Substitutions in a nanobody against a MarR family regulator

The target is a MarR family DNA-binding transcriptional regulator from Anaerovirgula multivorans: MNLPKKPIRNLRLYIVVKAFYPCSIISFTPKTGIITGKYLKFKKIFKISIDTSLISNYNENMKTNTIISLISTIRERAHKFIMREMKERNIKGLVTSHGDILVALFKEQVLTMKDIANRIEKDKSTVTALVDKLIDIGYIKKEKDPSDNRVILVMLTEEGKKLQSNFEEISNALLSTVYKGFSEGEKEILIKSLNKIKENF

The starting nanobody, numbered sequentially along the chain like the target, is: QVQLVESGGGLVQPGRSLRLSCAASGYPYGFNYMAWYRQAPGKQRELVASILGSGRINYADSVKGRFTISRDNGKNTVYLQMNSLKPEDTAVYYCNVALNEYWGQGTQVTVSS

Here is the predicted structure of the unmutated complex.
Amino acid sequence: MNLPKKPIRNLRLYIVVKAFYPCSIISFTPKTGIITGKYLKFKKIFKISIDTSLISNYNENMKTNTIISLISTIRERAHKFIMREMKERNIKGLVTSHGDILVALFKEQVLTMKDIANRIEKDKSTVTALVDKLIDIGYIKKEKDPSDNRVILVMLTEEGKKLQSNFEEISNALLSTVYKGFSEGEKEILIKSLNKIKENF
Amino acid sequence: QVQLVESGGGLVQPGRSLRLSCAASGYPYGFNYMAWYRQAPGKQRELVASILGSGRINYADSVKGRFTISRDNGKNTVYLQMNSLKPEDTAVYYCNVALNEYWGQGTQVTVSS
């Protein structure tokens, strides 16, 4: 299947044109609404014109349909950003979920294992593995609740506390990147909209 | 700089009540774990009560039903309401936040007739 010389920016339109005009090369000019193609067998060129208002409505629906893909891309780029920032500060051998635990502890100082699971939205076995890694590295420790042996409290070690400025710098750099070009009002609207989406699930 | 200011101690007769307060400052997020410990003369420091931001509470067996721990998150303050005080409650009471990390200077509670 030959790709068009000039890429069609609307995949649905490309599929429709390809079905009606089975040719090897299709080009679409959005400003004029002109589609051109070349039949391989006859070396002929055709042109058709379509209503550009129809293309505009189609494209607007496609933009709103990309919401999940957009969120996924943002998450991936934020993850890579955080990992790069940690590497530059010689914070090695950790994934972003370890960082989430550390940030929660910088904020709240002492958490139960259940508190950690709730904060990072992971199941108990995943939290156990993440906590065990952070203990092995020496950034956190467990202690039993003095009044209830069944409750395990998690907190930072002295070495773990030394990371706080690094993670604050990473967090500030991430947020500065995320909000570049946003007004305070735009930030508030964005957060409200994202929370509304979250509550629909 | 974390600072803990305790108040409310004193001398009282058996069966009476006292309310201890501890205001914590110098940390931008407040504290999740807050607790009261006490140390009687010649004894080791012991936990009296603890409270988490979630509302989870633990009491020493010796004070259950008589003492109530509570907190005001807006003021970053923890309280200990001590009812039906006994001579064996006589001790220096210490505010603790972040599980043994930060301690107040202590406030004396003396229960005697």
């Amino acid at each position: 299947m030959n790709l068009p010389k000039k890429p069609i920016r609307n995949l649905r339109l490309y599929i429709v044109v390809k079905a009606f005009y089975p040719c090897s090369i299709i080009s679409f000019t959005p400003k004029t609404g002109i589609i051109t193609g070349k039949y391989l067998k006859f070396k002929k060129i055709f042109k058709i014109s379509i209503d550009t208002s129809l293309i505009s409505n189609y494209n607007e629906n496609m933009k709103t349909n990309t919401i999940i893909s957009l969120i996924s891309t943002i998450r991936e780029r934020a993850h890579k950003f955080i990992m790069r920032e940690m590497k530059e500060r010689n914070i090695k051998g950790l994934v972003t979920s370890h960082g989430d635990i550390l940030v929660a502890l910088f904020k709240e100082q002492v958490l139960t294992m259940k508190d950690i699971a709730n904060r990072i939205e992971k199941d108990k076995s995943t939290v156990t593995a993440l906590v065990d890694k952070l203990i092995d590295i020496g950034y956190i420790k467990k202690e039993k609740d003095p009044s209830d042996n069944r409750v395990i409290l998690v907190m930072l070690t002295e070495e773990g506390k030394k990371l706080q400025s690094n993670f604050e710098e990473i967090s500030n750099a991430l947020l500065s990147t995320v909000y570049k070009g946003f007004s305070e009002g735009e930030k508030e609207i964005l957060i409200k909209s994202l929370n509304k989406i979250k509550e629909n699930f | 700089q974390v600072q803990l200011v305790e108040s409310g101690g004193g001398l009282v007769q058996p069966g009476r009540s006292l309310r201890l307060s501890c205001a914590a400052s110098g940390y931008p997020y407040g504290f999740n774990y807050m607790a009261w410990y006490r140390q009687a003369p010649g004894k080791q420091r012991e936990l009296v009560a603890s409270i988490l931001g979630s509302g989870r509470i633990n009491y020493a067996d010796s004070v259950k039903g008589r003492f109530t721990i509570s907190r005001d998150n807006g003021k970053n303050t923890v309280y200990l309401q001590m009812n039906s005080l006994k001579p064996e409650d006589t001790a220096v009471y210490y505010c603790n936040v972040a599980l043994n990390e930060y301690w107040g200077q202590g406030t004396q509670v003396t229960v005697s007739s």

All structures and effects on binding described here are computed predictions, not laboratory measurements.

Step 1. The starting nanobody is the first template. What does Y33N do in CDR1?

Result: It is predicted to impair binding severely. The binder's Tyr33 packs against target Val110, whereas the variant cannot be placed reliably. A small polar amide is probably a poor replacement for a ring on this nonpolar side chain.

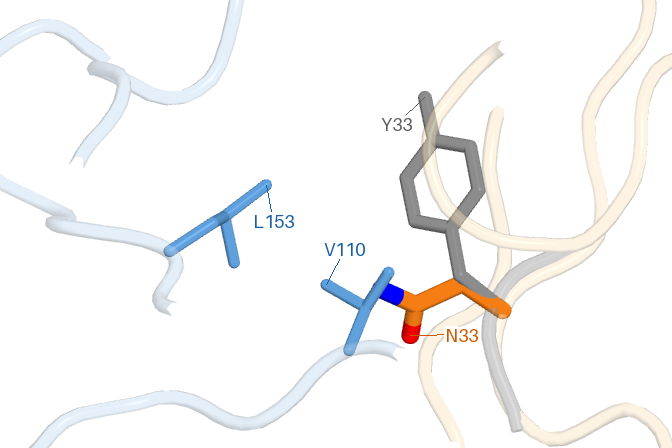
Y33N near target Val110 and Leu153, with the variant laid onto the earlier pose, the old side chain gray, the new one orange and target residues blue. Each close-up shows one of several predicted models, with close polar atoms joined by dashes; the text goes by what most predictions agree on, which may be fewer bonds.

Step 2. What is the effect of Y59R in CDR2?

Result: It is predicted to be neutral, and the template stays. The binder's Tyr59 has no consistent target contact and arginine only grazes target Ser147, so the position seems peripheral.

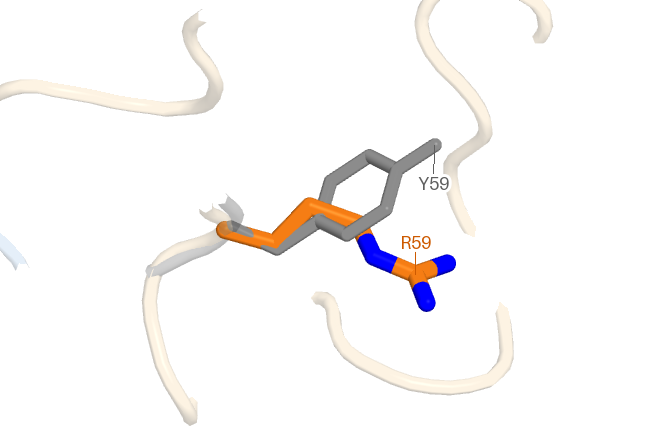
Y59R, with no target residue near enough to draw.

Step 3. How does L99I+E101L in CDR3 fare?

Result: It ranks far worse. In the template, Leu99 lies against target Pro146, Leu153 and Met155, while Glu101 forms a salt bridge with target Lys161 despite nearby Glu158. The variant has no dependable pose. Altered branching, the lost charge or both could be responsible.

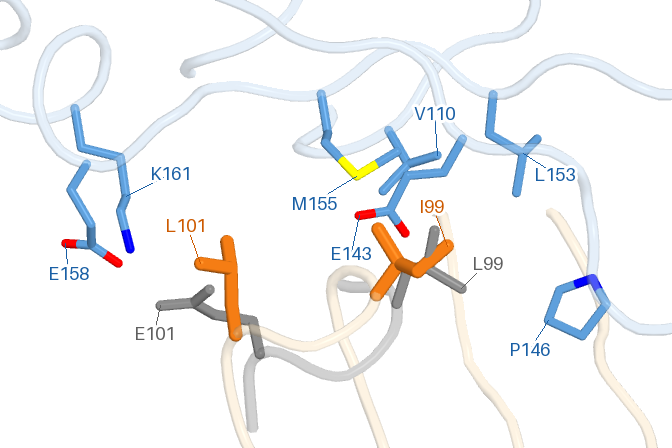
L99I+E101L among target Pro146, Leu153, Met155, Glu158 and Lys161.

Step 4. What follows from N32H in CDR1?

Result: Predicted affinity is lower. The binder's Asn32 hydrogen-bonds to the backbone of target Val110, and with histidine the binding mode becomes uncertain. The bulkier ring may be unable to reproduce the amide's geometry.

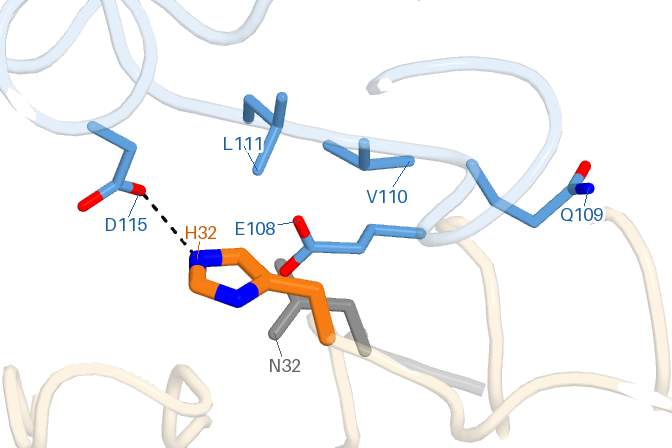
N32H beside target Glu108, Gln109, Val110 and Leu111.

Step 5. What does S54V do in CDR2?

Result: It comes out far ahead in the prediction and becomes the template. Neither serine nor valine holds a target contact here. Elsewhere, binder Tyr29 gains packing on target Phe106 and binder Leu52 on target Val110, while Tyr27 loses its hydrogen bond to target Gln109 and Arg56 its salt bridge to target Asp148. The effect appears indirect, perhaps through loop shape.

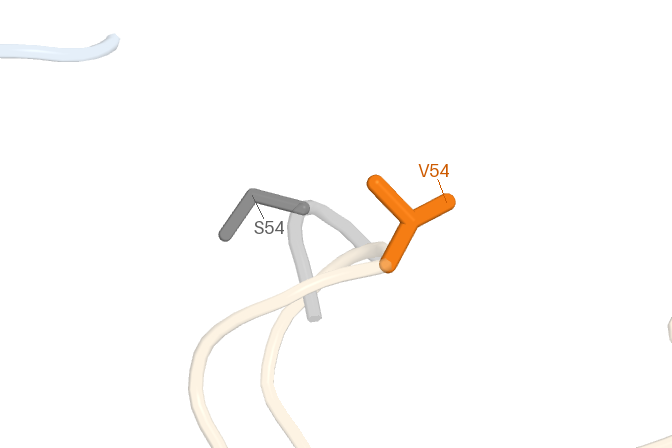
S54V, with no target residue within drawing range.

Step 6. How does S50Q in CDR2 compare with the new template?

Result: It ranks worse and is set aside. The binder's Ser50 only brushes target Ser147, whereas the longer glutamine hydrogen-bonds to Asp145 and Ser147. Binder Arg56 and Glu101 gain salt bridges to target Asp115 and Lys141, respectively, and Leu99 reaches target Val110. However, binder Phe31 stops packing on target Gln109, which may outweigh these gains.

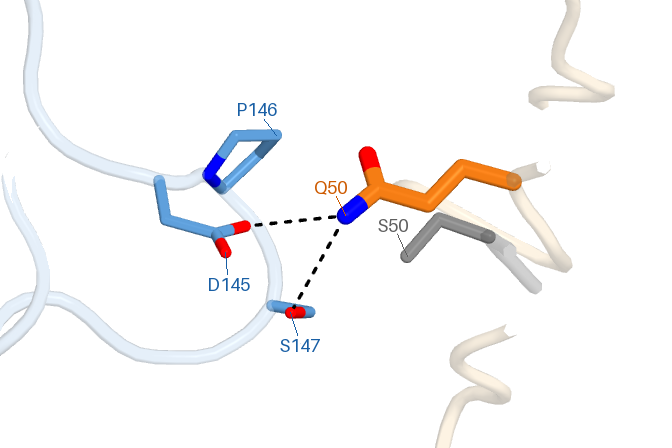
S50Q beside target Asp145, Pro146 and Ser147.

Step 7. What happens with N58H+L99D, in CDR2 and CDR3?

Result: The pair is predicted to be strongly deleterious, and no reliable pose emerges. In the template, Asn58 packs against and hydrogen-bonds to target Ser147. Aspartate in place of binder Leu99 would bring a charge to the nonpolar Pro146, Leu153 and Met155 patch of the target. That is plausibly costly, though the histidine may also contribute.

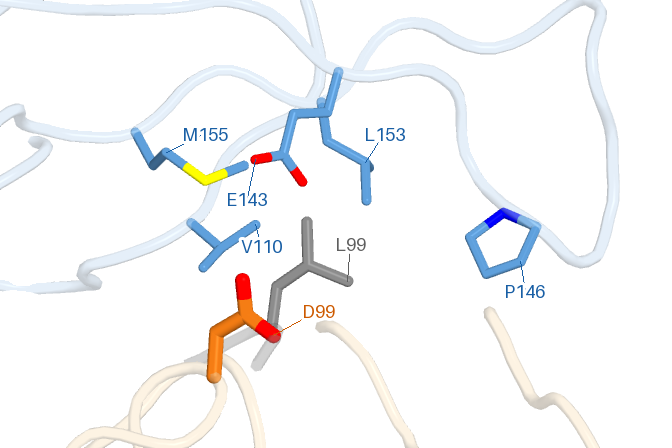
L99D facing target Val110, Glu143, Pro146, Leu153 and Met155.

Step 8. How does G30P+S50Q, in CDR1 and CDR2, fare?

Result: It is predicted to improve binding, and both substitutions join Val54 in the template. Binder Pro30 keeps glycine's backbone hydrogen bond to target Gln109, and Asn32 gains a bond to that residue's backbone. Gln50 again bonds to target Asp145 and Ser147, and the Arg56 and Leu99 gains of step 6 return, now without the loss of Phe31 packing. Since S50Q alone ranks worse, proline makes the difference in this background, possibly by stiffening CDR1.

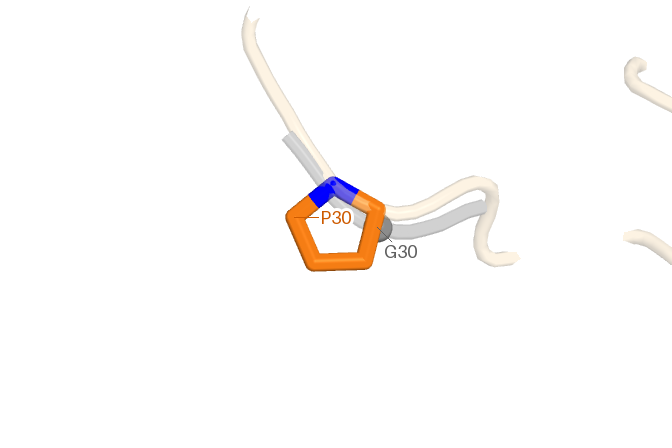
G30P, with no target residue close enough to show.

Step 9. What is the effect of P30R?

Result: It comes out behind in the prediction. Arginine keeps the backbone bond to target Gln109 and adds a salt bridge to target Glu108. But the binder loses the Asn32 bond to the Gln109 backbone, Leu99 packing on Val110 and the Glu101 bridge to Lys141. Proline's restraint may be worth more than the added charge pair.

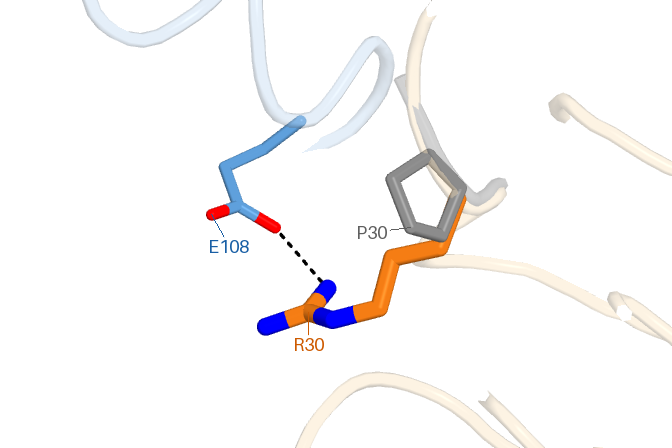
P30R beside target Glu108.

Step 10. What does P30S+A98M do, in CDR1 and CDR3?

Result: Predicted affinity falls. Binder Ser30 retains the backbone bond to target Gln109, and Met98 extends alanine's Gln109 packing to target Lys161. Binder Tyr29 trades target Phe106 and Lys107 for Gln164 and Glu168, Tyr27 leaves Gln109, and Asn32 bonds to the Lys107 backbone. CDR1 appears displaced, and either substitution could be the cause.

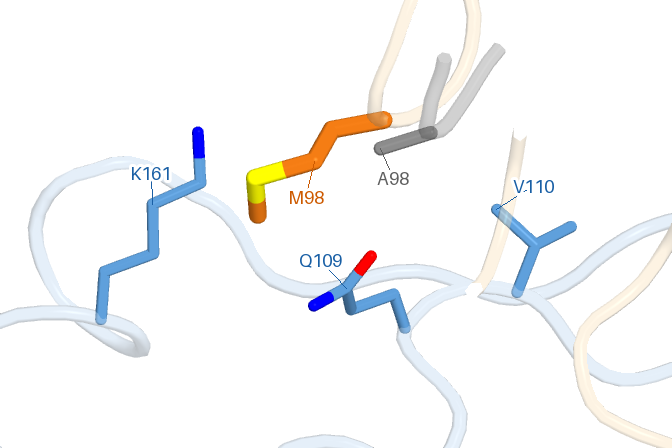
A98M near target Gln109, Val110 and Lys161.

Step 11. How does L52F+A98N, in CDR2 and CDR3, compare?

Result: It ranks worse. Binder Phe52 adds target Leu153 to leucine's contact with Val110, and Asn98 still packs on target Gln109. Binder Tyr27 and Tyr29 lose the same contacts as in step 10. Both variants enlarge Ala98, hinting that space there is limited, although neither isolates that change.

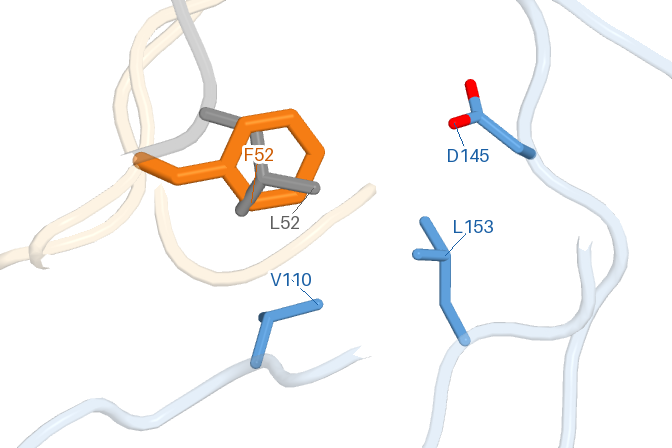
L52F near target Val110, Asp145 and Leu153.

Step 12. What follows from P30R+L99F?

Result: The combination is predicted to be deleterious. Binder Phe99 keeps leucine's partners and also reaches target Glu143, while Arg30 keeps the backbone bond to target Gln109. The binder loses Tyr29 packing on Phe106, Leu52 packing on Val110 and the Asn32 bond to the Gln109 backbone. P30R already ranks worse alone, so phenylalanine's own effect is unclear.

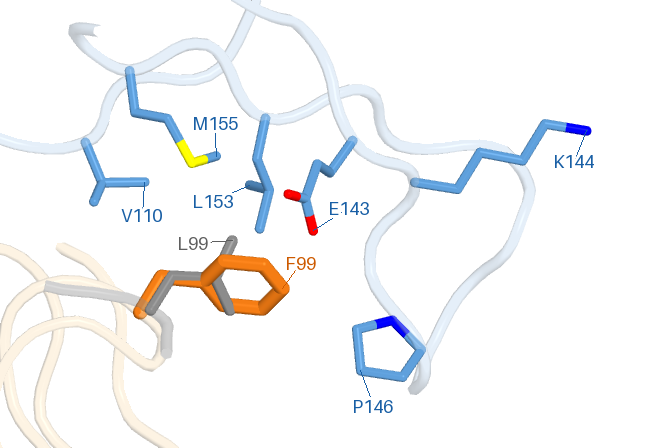
L99F among target Val110, Glu143, Pro146, Leu153 and Met155.

Step 13. What does F31L do in CDR1?

Result: Predicted affinity is much lower. The binder's Phe31 rests against target Gln109, which leucine hardly reaches. The backbones of binder Pro30 and Asn32 lose their bonds to Gln109, and Tyr29 leaves target Lys107, although Leu52 gains target Leu153. The ring probably supports the whole loop in a way that hydrophobicity alone cannot.

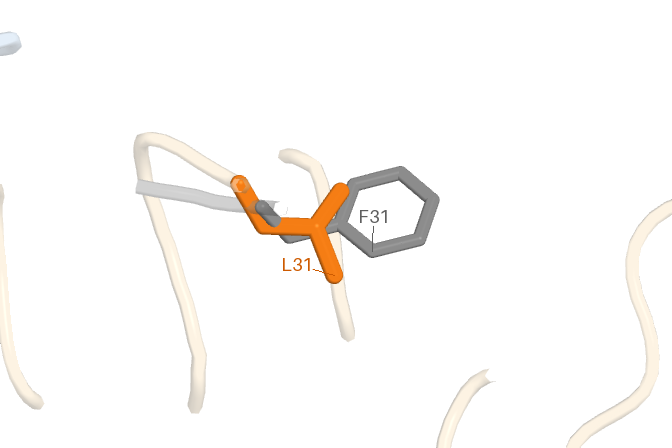
F31L, with the old binder laid onto the new pose and no target residue near enough to draw.

Step 14. How does F31S+R56Q, in CDR1 and CDR2, fare?

Result: It falls far behind in the prediction, with no trustworthy pose. The binder gives up both the ring on target Gln109 and the charge paired with target Asp115. Step 13 suggests that losing the ring could suffice, leaving the share of R56Q unresolved.

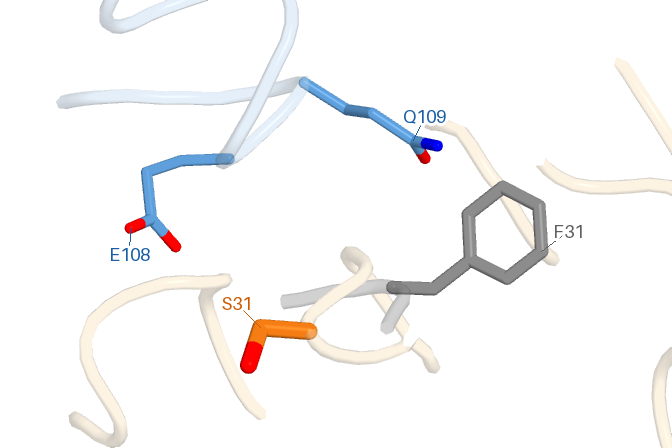
F31S near target Glu108 and Gln109.

Step 15. What is the effect of Y27N in CDR1?

Result: It is predicted to impair binding greatly. The binder's Tyr27 packs on target Gln109, while the shorter asparagine makes only glancing contact. Also lost are Tyr29 packing on target Phe106, the Asn32 bond to the Gln109 backbone and the Glu101 bridge to target Lys141. This ring, too, seems to help seat CDR1.

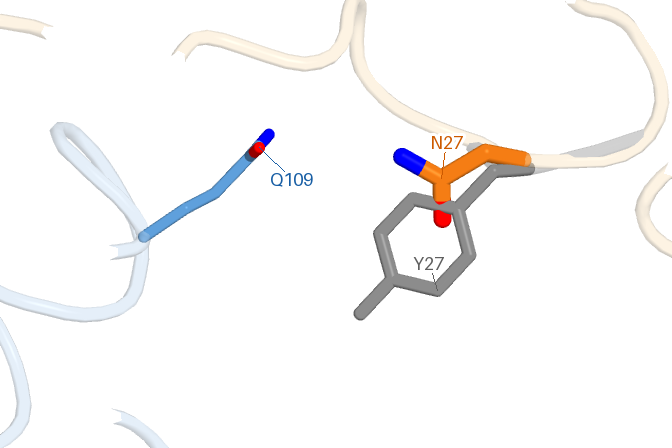
Y27N beside target Gln109, with the old binder laid onto the new pose.

Step 16. What happens with L52P in CDR2?

Result: It ranks worse, so the template stays. The binder's Leu52 packs on target Val110, but proline keeps no lasting contact, and Arg56 loses its salt bridge to target Asp115. Proline probably lacks the reach and may also distort CDR2.

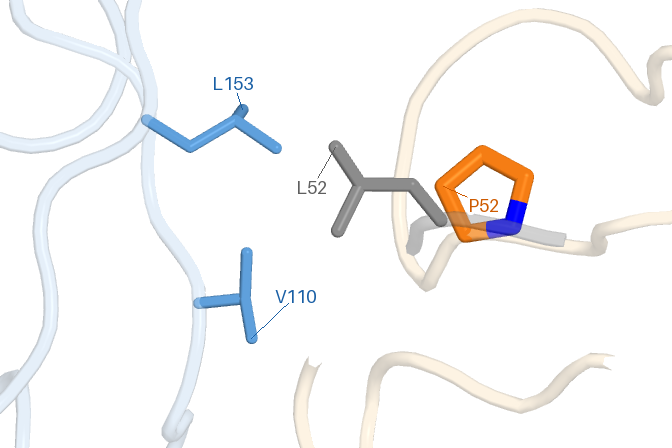
L52P near target Val110 and Leu153.

The best design is the template from step 8, carrying G30P+S50Q+S54V. It ranks far better than the start, and its predicted interface is moderately confident.

Its sequence is: QVQLVESGGGLVQPGRSLRLSCAASGYPYPFNYMAWYRQAPGKQRELVAQILGVGRINYADSVKGRFTISRDNGKNTVYLQMNSLKPEDTAVYYCNVALNEYWGQGTQVTVSS

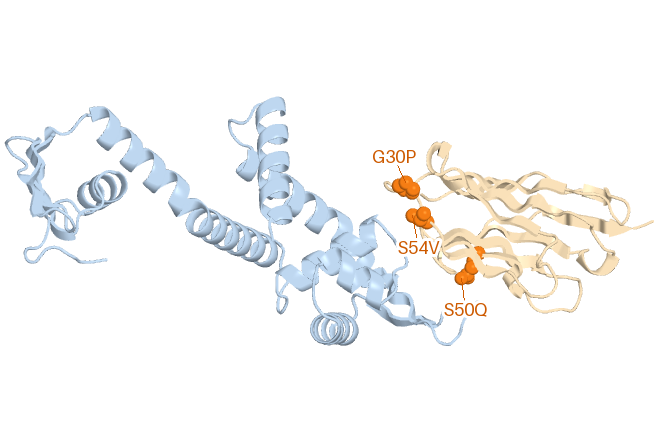
The final complex, with the target pale blue, the binder pale orange and side chains that differ from the start as orange spheres.

The predictions favor a binder that grips the target loop around Gln109 and Val110. That means aromatic rings at binder positions 27, 31 and 33, asparagine at 32 for bonding to the target backbone, and proline at 30, with Tyr29 against target Phe106 and Lys107. Leu52 covers target Val110, and Leu99 spans Val110, Pro146, Leu153 and Met155. Valine is favored over serine at 54 despite making no steady contact.

Around this core, binder Gln50 and Asn58 hydrogen-bond to the target's Asp145 to Ser147 loop, Arg56 pairs with target Asp115, and Glu101 with target Lys141 and Lys161. Their individual value is less certain, and Gln50 comes out ahead only alongside Pro30.

The predictions argue against shrinking the rings at 27, 31 and 33, histidine at 32 and proline at 52. More tentatively, they argue against enlarging Ala98 or replacing Leu99, especially with a charged residue. Added contacts tend not to pay when CDR1 loses its hold on the target.